# Mutating a minibinder against a GAF domain-containing protein

The target was a GAF domain-containing protein from Micromonosporaceae.

Target sequence: MADQLATATDLALLPGVDPDLPEDTKALLIECATAVVQAVCGGQRIVQVVNDQVVIDLDGHDVGAYLRLPQRPVTAVATVLVGSSPVTDWSAQLSRGRLWRPSGWRSTLLGYPLSQPSGVTVTYTHGYPTGDQRLQLARSAVLSLAAGAASGSLGVAREQIDDYSVQYEAMAARMEASPFLMGRLRGQYGRPARSARLVAPQ

Starting binder sequence: SLKEEIVEELKKLTKEIPEDDNYGKDEAKDALEMAENAAKMDDDDELAKADLKNAAFDLEDAVDEYPDLFNKFKEKVEEFLQ

Here is the predicted structure of the unmutated complex.
């Protein structure tokens, strides 16, 4: 199982959470609350993912010597492919969450840039490991949202408690009504959208 | 040089950002390292130009509370890229 910010077991231990709530319901509420917190933080996973694989699309961007990794904090970079070709002529700047390649990230053939830049596939480890104190704010936010949903305090009818979309909307509305908490989450974990300025995570 | 002037403007901006503004501070330090590397390269190097353009683009939203210092930096980058 991938690491989680909080679990159904954590939710069940909170005061006021119905002990008879089905395990699948608690898991859905945790999943939903986690998705909301991660979305507030610009799509950051926050909890550790080991050897996560991402394809970074370079189309439509100026291609320099730096490649920015989308998840933070970065603790290890395992492999990098330009197109399908492994490359090793890069350096990881872990504290800054990016790679530096002095020859640049554009694919070339015989010294000529390819007309369609290849994606860069990066396998890397990011986020905070389970138990790290830096997770406490995100974990608290997830549990608060999930507990609110479990108790009916977010205004979702009981017969809709298992509806992911309804719960997501209710939890998102709760976060929008909590600007201090949202600001703290973004300050600690978030990155705003880059390059396109208005590209929302989808 | 103009690239060295860009580096100096980024140093001023980085210093102005409070330590508790982690996002702004981190993005300014990222841009500063990119600019310092670009300053070591030839003025007509395509990677240097791309790195400076990207540094300005990436930094803009992170430092929107410091517009005077950011605009001085951006204007120098634009001048260099002409």
């Amino acid at each position: 199982m991938a690491d989680q910010l909080a679990t159904a077991t954590d939710l069940a231990l909170l005061p006021g959470v119905d002990p008879d709530l089905p395990e699948d319901t608690k898991a859905l509420l945790i999943e939903c609350a986690t998705a909301v917190v991660q979305a507030v933080c610009g799509g950051q996973r926050i909890v550790q993912v080991v050897n996560d694989q991402v394809v970074i699309d370079l189309d439509g961007h100026d291609v320099g010597a730096y490649l920015r990794l989308p998840q933070r904090p970065v603790t290890a970079v395992a492999t990098v492919l330009v197109g399908s070709s492994p490359v090793t002529d890069w350096s990881a700047q872990l504290s800054r969450g990016r790679l530096w390649r002095p020859s640049g990230w554009r694919s070339t053939l015989l010294g000529y840039p390819l007309s369609q830049p290849s994606g860069v596939t990066v396998t890397y480890t990011h986020g905070y490991p389970t138990g790290d104190q830096r997770l406490q704010l995100a974990r608290s936010a997830v549990l608060s949202l999930a507990a609110g949903a479990a108790s009916g305090s977010l205004g979702v009818a009981r017969e809709q408690i298992d509806d992911y979309s309804v719960q997501y909307e209710a939890m998102a509305a709760r976060m929008e009504a909590s600007p201090f908490l949202m600001g703290r989450l973004r300050g600690q974990y978030g990155r705003p959208a880059r390059s396109a300025r208005l590209v929302a995570p989808q | 040089s103009l690239k060295e002037e860009i580096v100096e403007e980024l140093k001023k901006l980085t210093k102005e950002i409070p330590e508790d503004d982690n996002y702004g501070k981190d993005e300014a330090k990222d841009a500063l390292e990119m600019a310092e590397n670009a300053a070591k390269m030839d003025d007509d190097d395509e990677l240097a130009k791309a790195d400076l353009k990207n540094a300005a683009f990436d930094l803009e939203d992170a430092v929107d509370e410091y517009p005077d210092l950011f605009n001085k930096f951006k204007e120098k980058v634009e001048e260099f890229l002409q």

Every structure described here, and every gain, loss or lack of change in binding, was computed rather than measured.

## Round 1: D61E

D61E, in the binder's helix 3, left computed binding about level. Asp61 had formed a salt bridge with target Arg197, whereas the longer glutamate rested against target Ala193, apparently an even trade. The starting design remained the template, the best design so far.

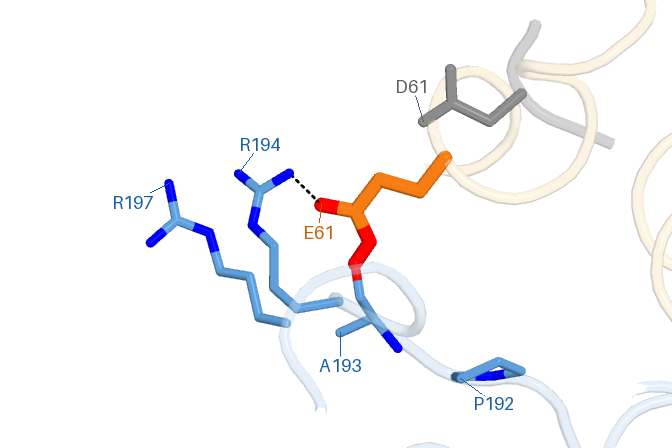
D61E, with the old side chain in gray, the new one in orange and target residues, including Ala193 and Arg197, in blue. Here and below, any dashes link polar atoms that lie close in one sampled model; some don't hold up in repeat predictions, and the text doesn't count them.

## Round 2: L47Y and N54Y

Predicted affinity fell sharply with L47Y and N54Y in helix 3. Leu47 had lain against target Gly64 and Gly104, and Asn54 had hydrogen-bonded to the backbone of target Asp62. The mutant could not be placed reliably. Tyrosine may have been too bulky so near the target's backbone, at either position or both.

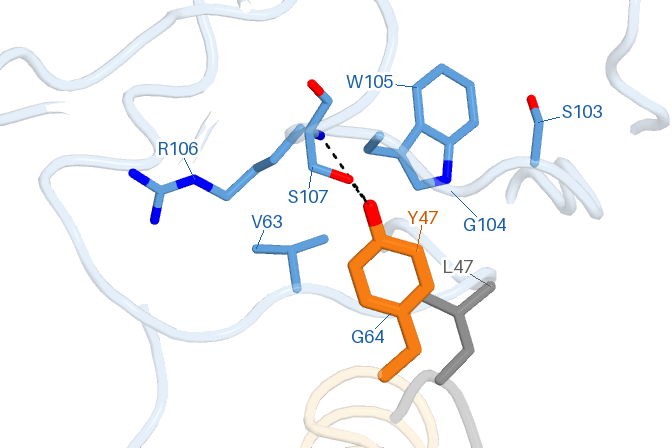
L47Y beside target Gly64, Gly104 and Trp105.

## Round 3: Y23F, F57K and D61E

With Y23F in helix 2 and F57K and D61E in helix 3, computed binding went up, and this design became the template. The binder shifted on the target. Tyr23 had touched target Pro192, but Phe23 settled against target Gly187, Gly190 and Arg191, with a main-chain hydrogen bond to Gly187. Binder Asn22 also bonded to that glycine, and binder Asp21 gained a salt bridge to target Arg191.

Phe57 had only grazed the target, and Lys57 made no lasting contact. Position 61 exchanged its bridge to target Arg197 for glancing contacts with Arg68 and Arg191. The new hold around Gly187 plausibly explained the gain, but no single mutation could be credited.

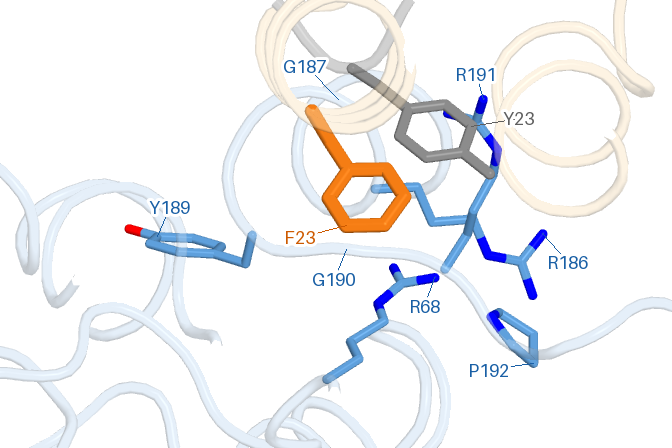
Y23F among target Gly187, Gly190, Arg191 and Pro192.

## Round 4: D30E and L47V

Combining D30E in helix 2 with L47V sent computed binding far down. Asp30 had bridged target Arg72 and Arg96, while Glu30 paired with target Arg68 and Arg191. Val47 kept the leucine's glycine contacts and added target Ala65. The binder moved, and its residues 21 to 23 lost their new polar bonds, perhaps because the longer acid favored a different alignment.

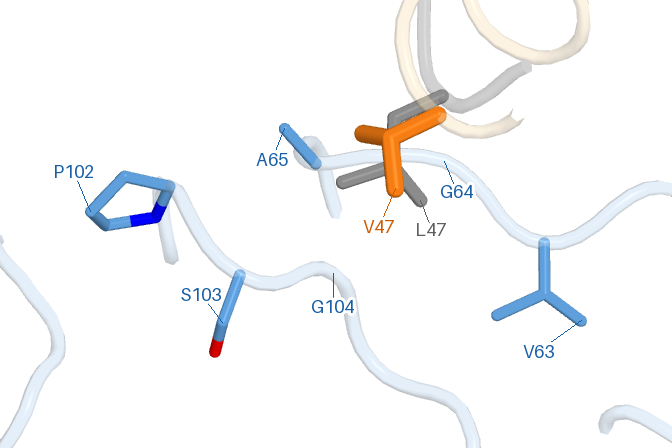
L47V near target Gly64, Ala65 and Gly104.

## Round 5: E27L, K53T and E65K

E27L in helix 2, K53T in helix 3 and E65K in the following loop together brought a steep fall in predicted affinity. Glu27 had formed salt bridges with target Arg68 and Arg72, and Glu65 with target Arg194, while Lys53 had brushed target Asp62. No dependable binding arrangement emerged. Removing acids and adding a lysine near arginines may have spoiled the charge match, although the individual effects were inseparable.

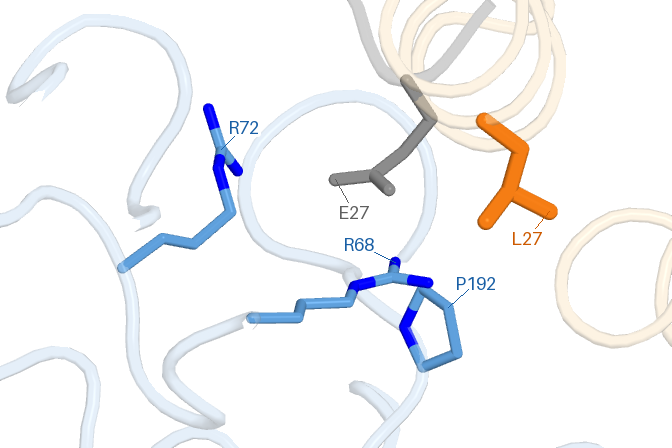
E27L with target Arg68, Arg72 and Pro192.

## Round 6: D21H and D64H

Computed binding went down with the loop mutations D21H and D64H. His21 lost the aspartate's salt bridge to target Arg191 and merely skimmed target Gly183. His64 lost the contact with target Arg194. The binder also shifted, breaking its backbone bonds to target Gly187. Histidine, usually uncharged, was probably a poorer partner for these arginines.

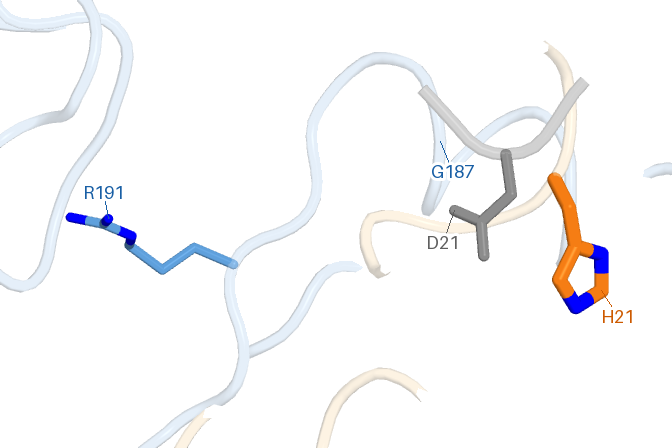
D21H beside target Gly187 and Arg191.

## Round 7: L47M, N54Q and F70V

Predicted affinity fell when L47M and N54Q were combined with F70V in helix 4. Met47 added target Ala65 and Ser103 to the leucine's contacts, but Gln54 lost the hydrogen bond to the backbone of target Asp62. Position 70 had no steady contact before or after. The lost bond was a plausible cause, since an extra methylene can carry an amide out of alignment.

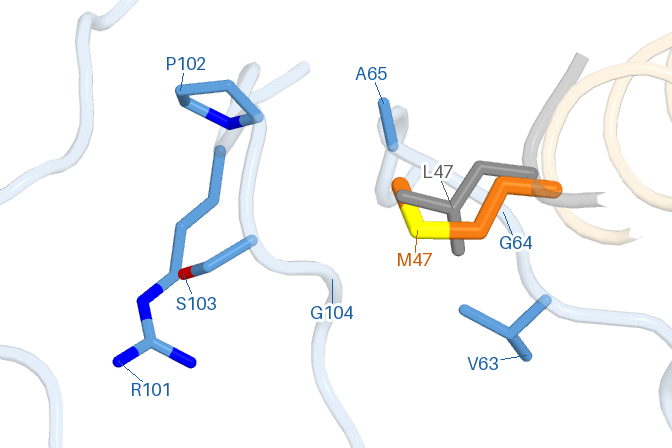
L47M among target Gly64, Ala65, Ser103 and Gly104.

## Round 8: M34I and D51N

M34I in helix 2 and D51N in helix 3 brought computed binding down. Ile34 kept the methionine's contact with target Tyr66 and also reached target Arg98. Asp51 had hydrogen-bonded to the backbone of target Ala65 and Tyr66, but Asn51 retained only the Ala65 bond. A carboxylate can accept bonds from successive backbone NH groups, which may have suited this site, though the isoleucine could also have contributed to the loss.

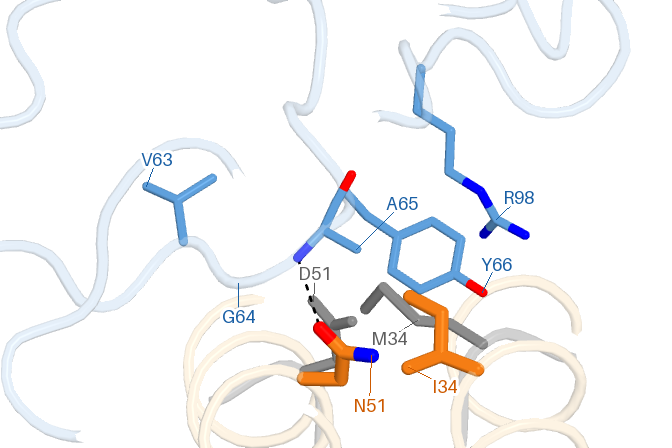
D51N and M34I with target Ala65, Tyr66 and Arg98.

## Round 9: N22Q and F70L

Predicted affinity rose with N22Q in helix 2 and F70L in helix 4, and both entered the template. Gln22 made the same main-chain hydrogen bond to target Gly187 as Asn22, and neither Phe70 nor Leu70 consistently touched the target. The contacts did not explain the gain. Both new residues generally favor helices more than the old ones, so an effect on the binder's fold was possible.

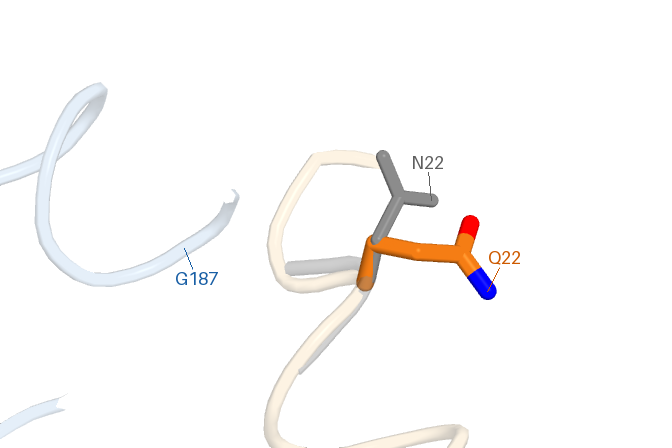
N22Q next to target Gly187.

## Round 10: F23Y and E65G

The pair F23Y and E65G made little difference to computed binding, so the template stayed. Tyr23 reproduced the phenylalanine's contacts with target Gly187, Gly190 and Arg191, while Gly65 gave up the glutamate's contact with Arg191. Either ring seemed acceptable at position 23, and the side chain at 65 appeared dispensable.

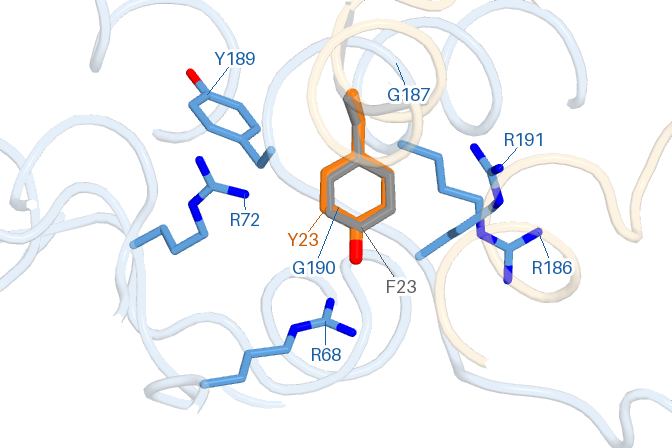
F23Y among target Gly187, Gly190 and Arg191.

## Round 11: N37D and K53E

With N37D in helix 2 and K53E in helix 3, predicted affinity fell. Asp37 preserved the hydrogen bond to target Tyr66. Glu53, however, put a negative charge beside target Asp62, where lysine had rested, and binder Glu33 lost its salt bridge to target Arg98. Repulsion at position 53 was a likely contributor, though it was not tested alone.

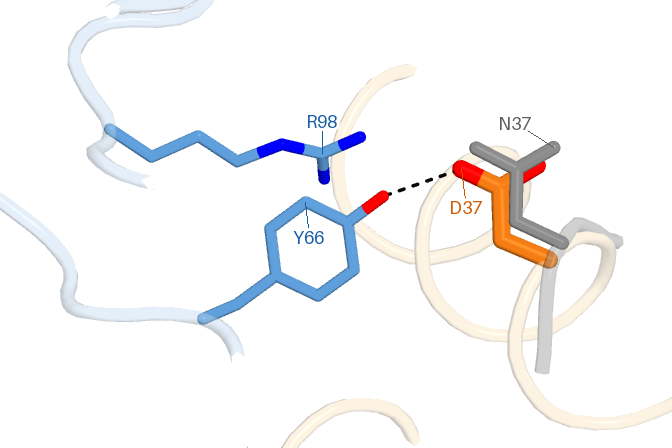
N37D with target Tyr66 and Arg98.

## Round 12: D64W

Computed binding held roughly steady with the loop mutation D64W, which was not kept. Tryptophan lay against target Arg194, as aspartate had. Binder Glu61 gained a hydrogen bond to that arginine's backbone, while binder Lys74 came near its like charge, and these effects may have offset each other.

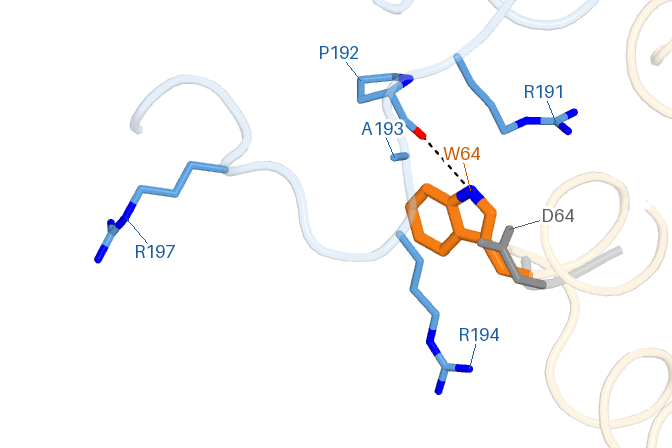
D64W near target Arg191, Arg194 and Arg197.

## Round 13: L47V

On its own, L47V made predicted affinity fall. Valine still touched target Gly64 and Gly104 and added Ala65, but hydrogen bonds were lost between binder Asp51 and target Tyr66 and between binder Gln22 and target Gly187. The shorter, β-branched side chain may have seated the binder less well, with consequences far from the mutation.

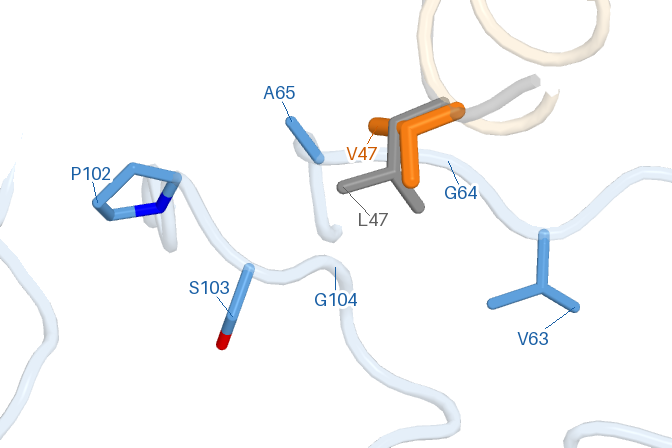
L47V against target Gly64, Ala65 and Gly104.

## Round 14: F23M

Computed binding went down with F23M. Methionine touched target Arg191 and Pro192 but lost the ring's contacts with target Gly187 and Gly190. The binder shifted, giving up its backbone bonds to Gly187 and the salt bridge from its Asp21 to Arg191. A flat aromatic ring probably fitted this glycine-rich surface better than a flexible chain.

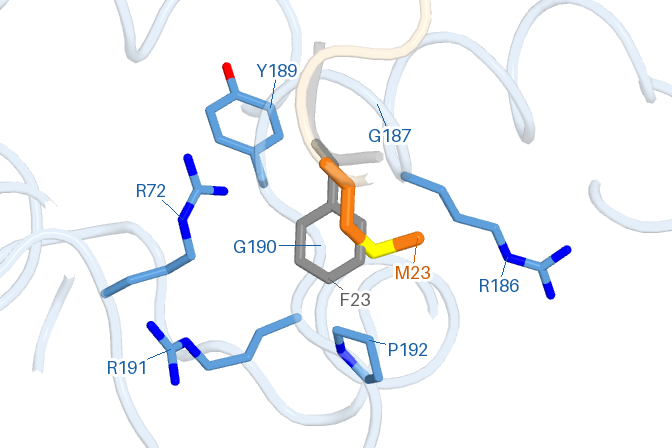
F23M among target Gly187, Gly190, Arg191 and Pro192.

## Round 15: E27L

E27L alone produced a rise in predicted affinity and was carried into the template. Glu27 had formed a salt bridge with target Arg68, and Leu27 lay against the same residue. Arginine's hydrocarbon stem can accept nonpolar packing, and leucine may have avoided the cost of stripping water from a carboxylate. The result suggested that the loss in round 5 arose from the accompanying mutations or the earlier template.

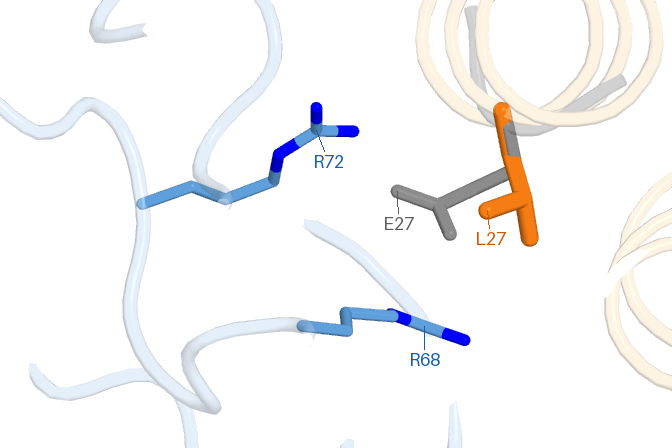
E27L beside target Arg68 and Arg72.

## Round 16: E61A and A62N

After E61A and A62N, near the end of helix 3, computed binding went down steeply. Glu61 had bridged target Arg68 and touched Ala193, whereas Ala61 made a main-chain bond to target Arg194. Asn62 lost the alanine's backbone hydrogen bond to target Arg191, and binder Asp64 and Glu65 also let go of that arginine. Binder Asp30 gained a bridge to target Arg96, apparently too little to compensate. Either mutation could have driven the loss.

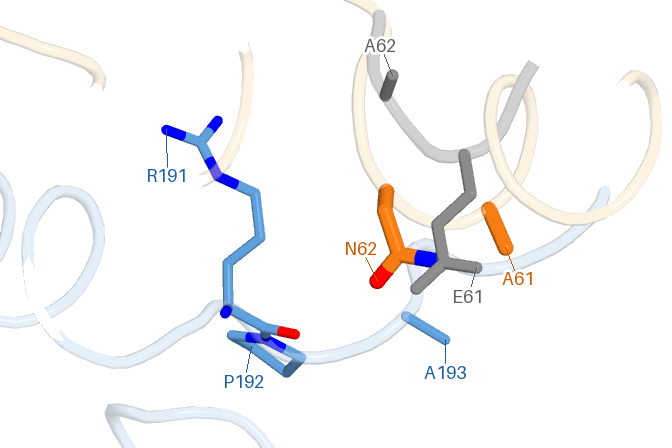
E61A and A62N near target Arg191, Pro192 and Ala193, with the old binder laid onto the new pose.

## Round 17: K53M

Predicted affinity was essentially unchanged by K53M, and the template kept lysine. Methionine stayed against target Asp62 without the salt bridge, while binder Phe23 lost its packing against target Gly187. A positive charge therefore seemed optional at position 53.

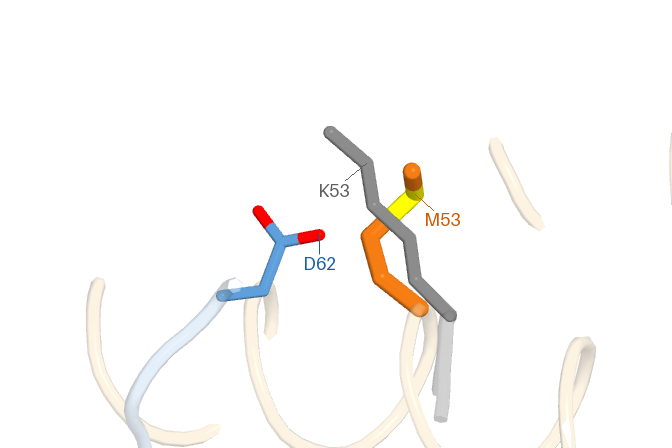
K53M next to target Asp62.

## Round 18: N54W

N54W caused a large fall in predicted affinity. Tryptophan touched target Asp59 instead of hydrogen-bonding to the backbone of target Asp62, and binder Lys57 lost a salt bridge it had by then formed with Asp62. In keeping with the tyrosine and glutamine variants, this suggested that position 54 needed a short polar side chain.

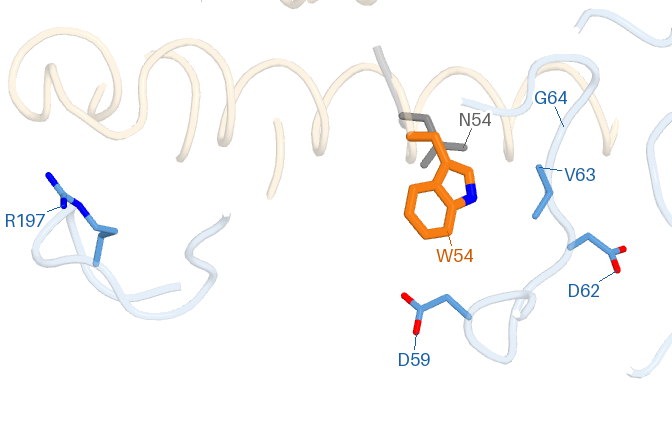
N54W with target Asp59, Asp62 and Val63.

## The final design

The best design was the template from round 15, carrying N22Q, Y23F, E27L, F57K, D61E and F70L. Its computed binding was far above that of the starting design, and its interface was predicted with confidence.

Final binder sequence: SLKEEIVEELKKLTKEIPEDDQFGKDLAKDALEMAENAAKMDDDDELAKADLKNAAKDLEEAVDEYPDLLNKFKEKVEEFLQ

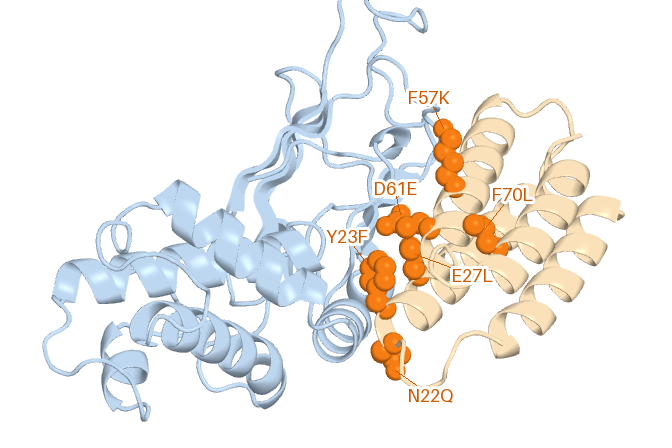
The final complex, with the target in pale blue, the binder in pale orange and the side chains that differ from the start as orange spheres.

## What this target wanted from a binder

The predictions favored a close fit to the target's exposed backbone. At one patch, an aromatic residue at binder position 23, phenylalanine or tyrosine, covered target Gly187 and Gly190, while the binder's main chain at 22 and 23 bonded to Gly187. At another, binder Leu47 met target Gly64 and Gly104, and the short polar side chains of binder Asp51 and Asn54 bonded to the target's backbone between Asp62 and Tyr66. Binder Met34 and Asn37 also engaged Tyr66.

Around these patches, the favored design set acids at binder positions 21, 30, 33, 58 and 61 against target arginines. Not every charge pair mattered, however: leucine was preferred at binder position 27, and positions 53 and 64 tolerated uncharged residues.

The predictions argued most directly against methionine at binder position 23, valine at 47 and tryptophan at 54. Less certainly, because the mutations came in groups, they also disfavored lengthening Asp30, removing the acids at 21, 51 or 61, and placing an acid at 53 beside target Asp62.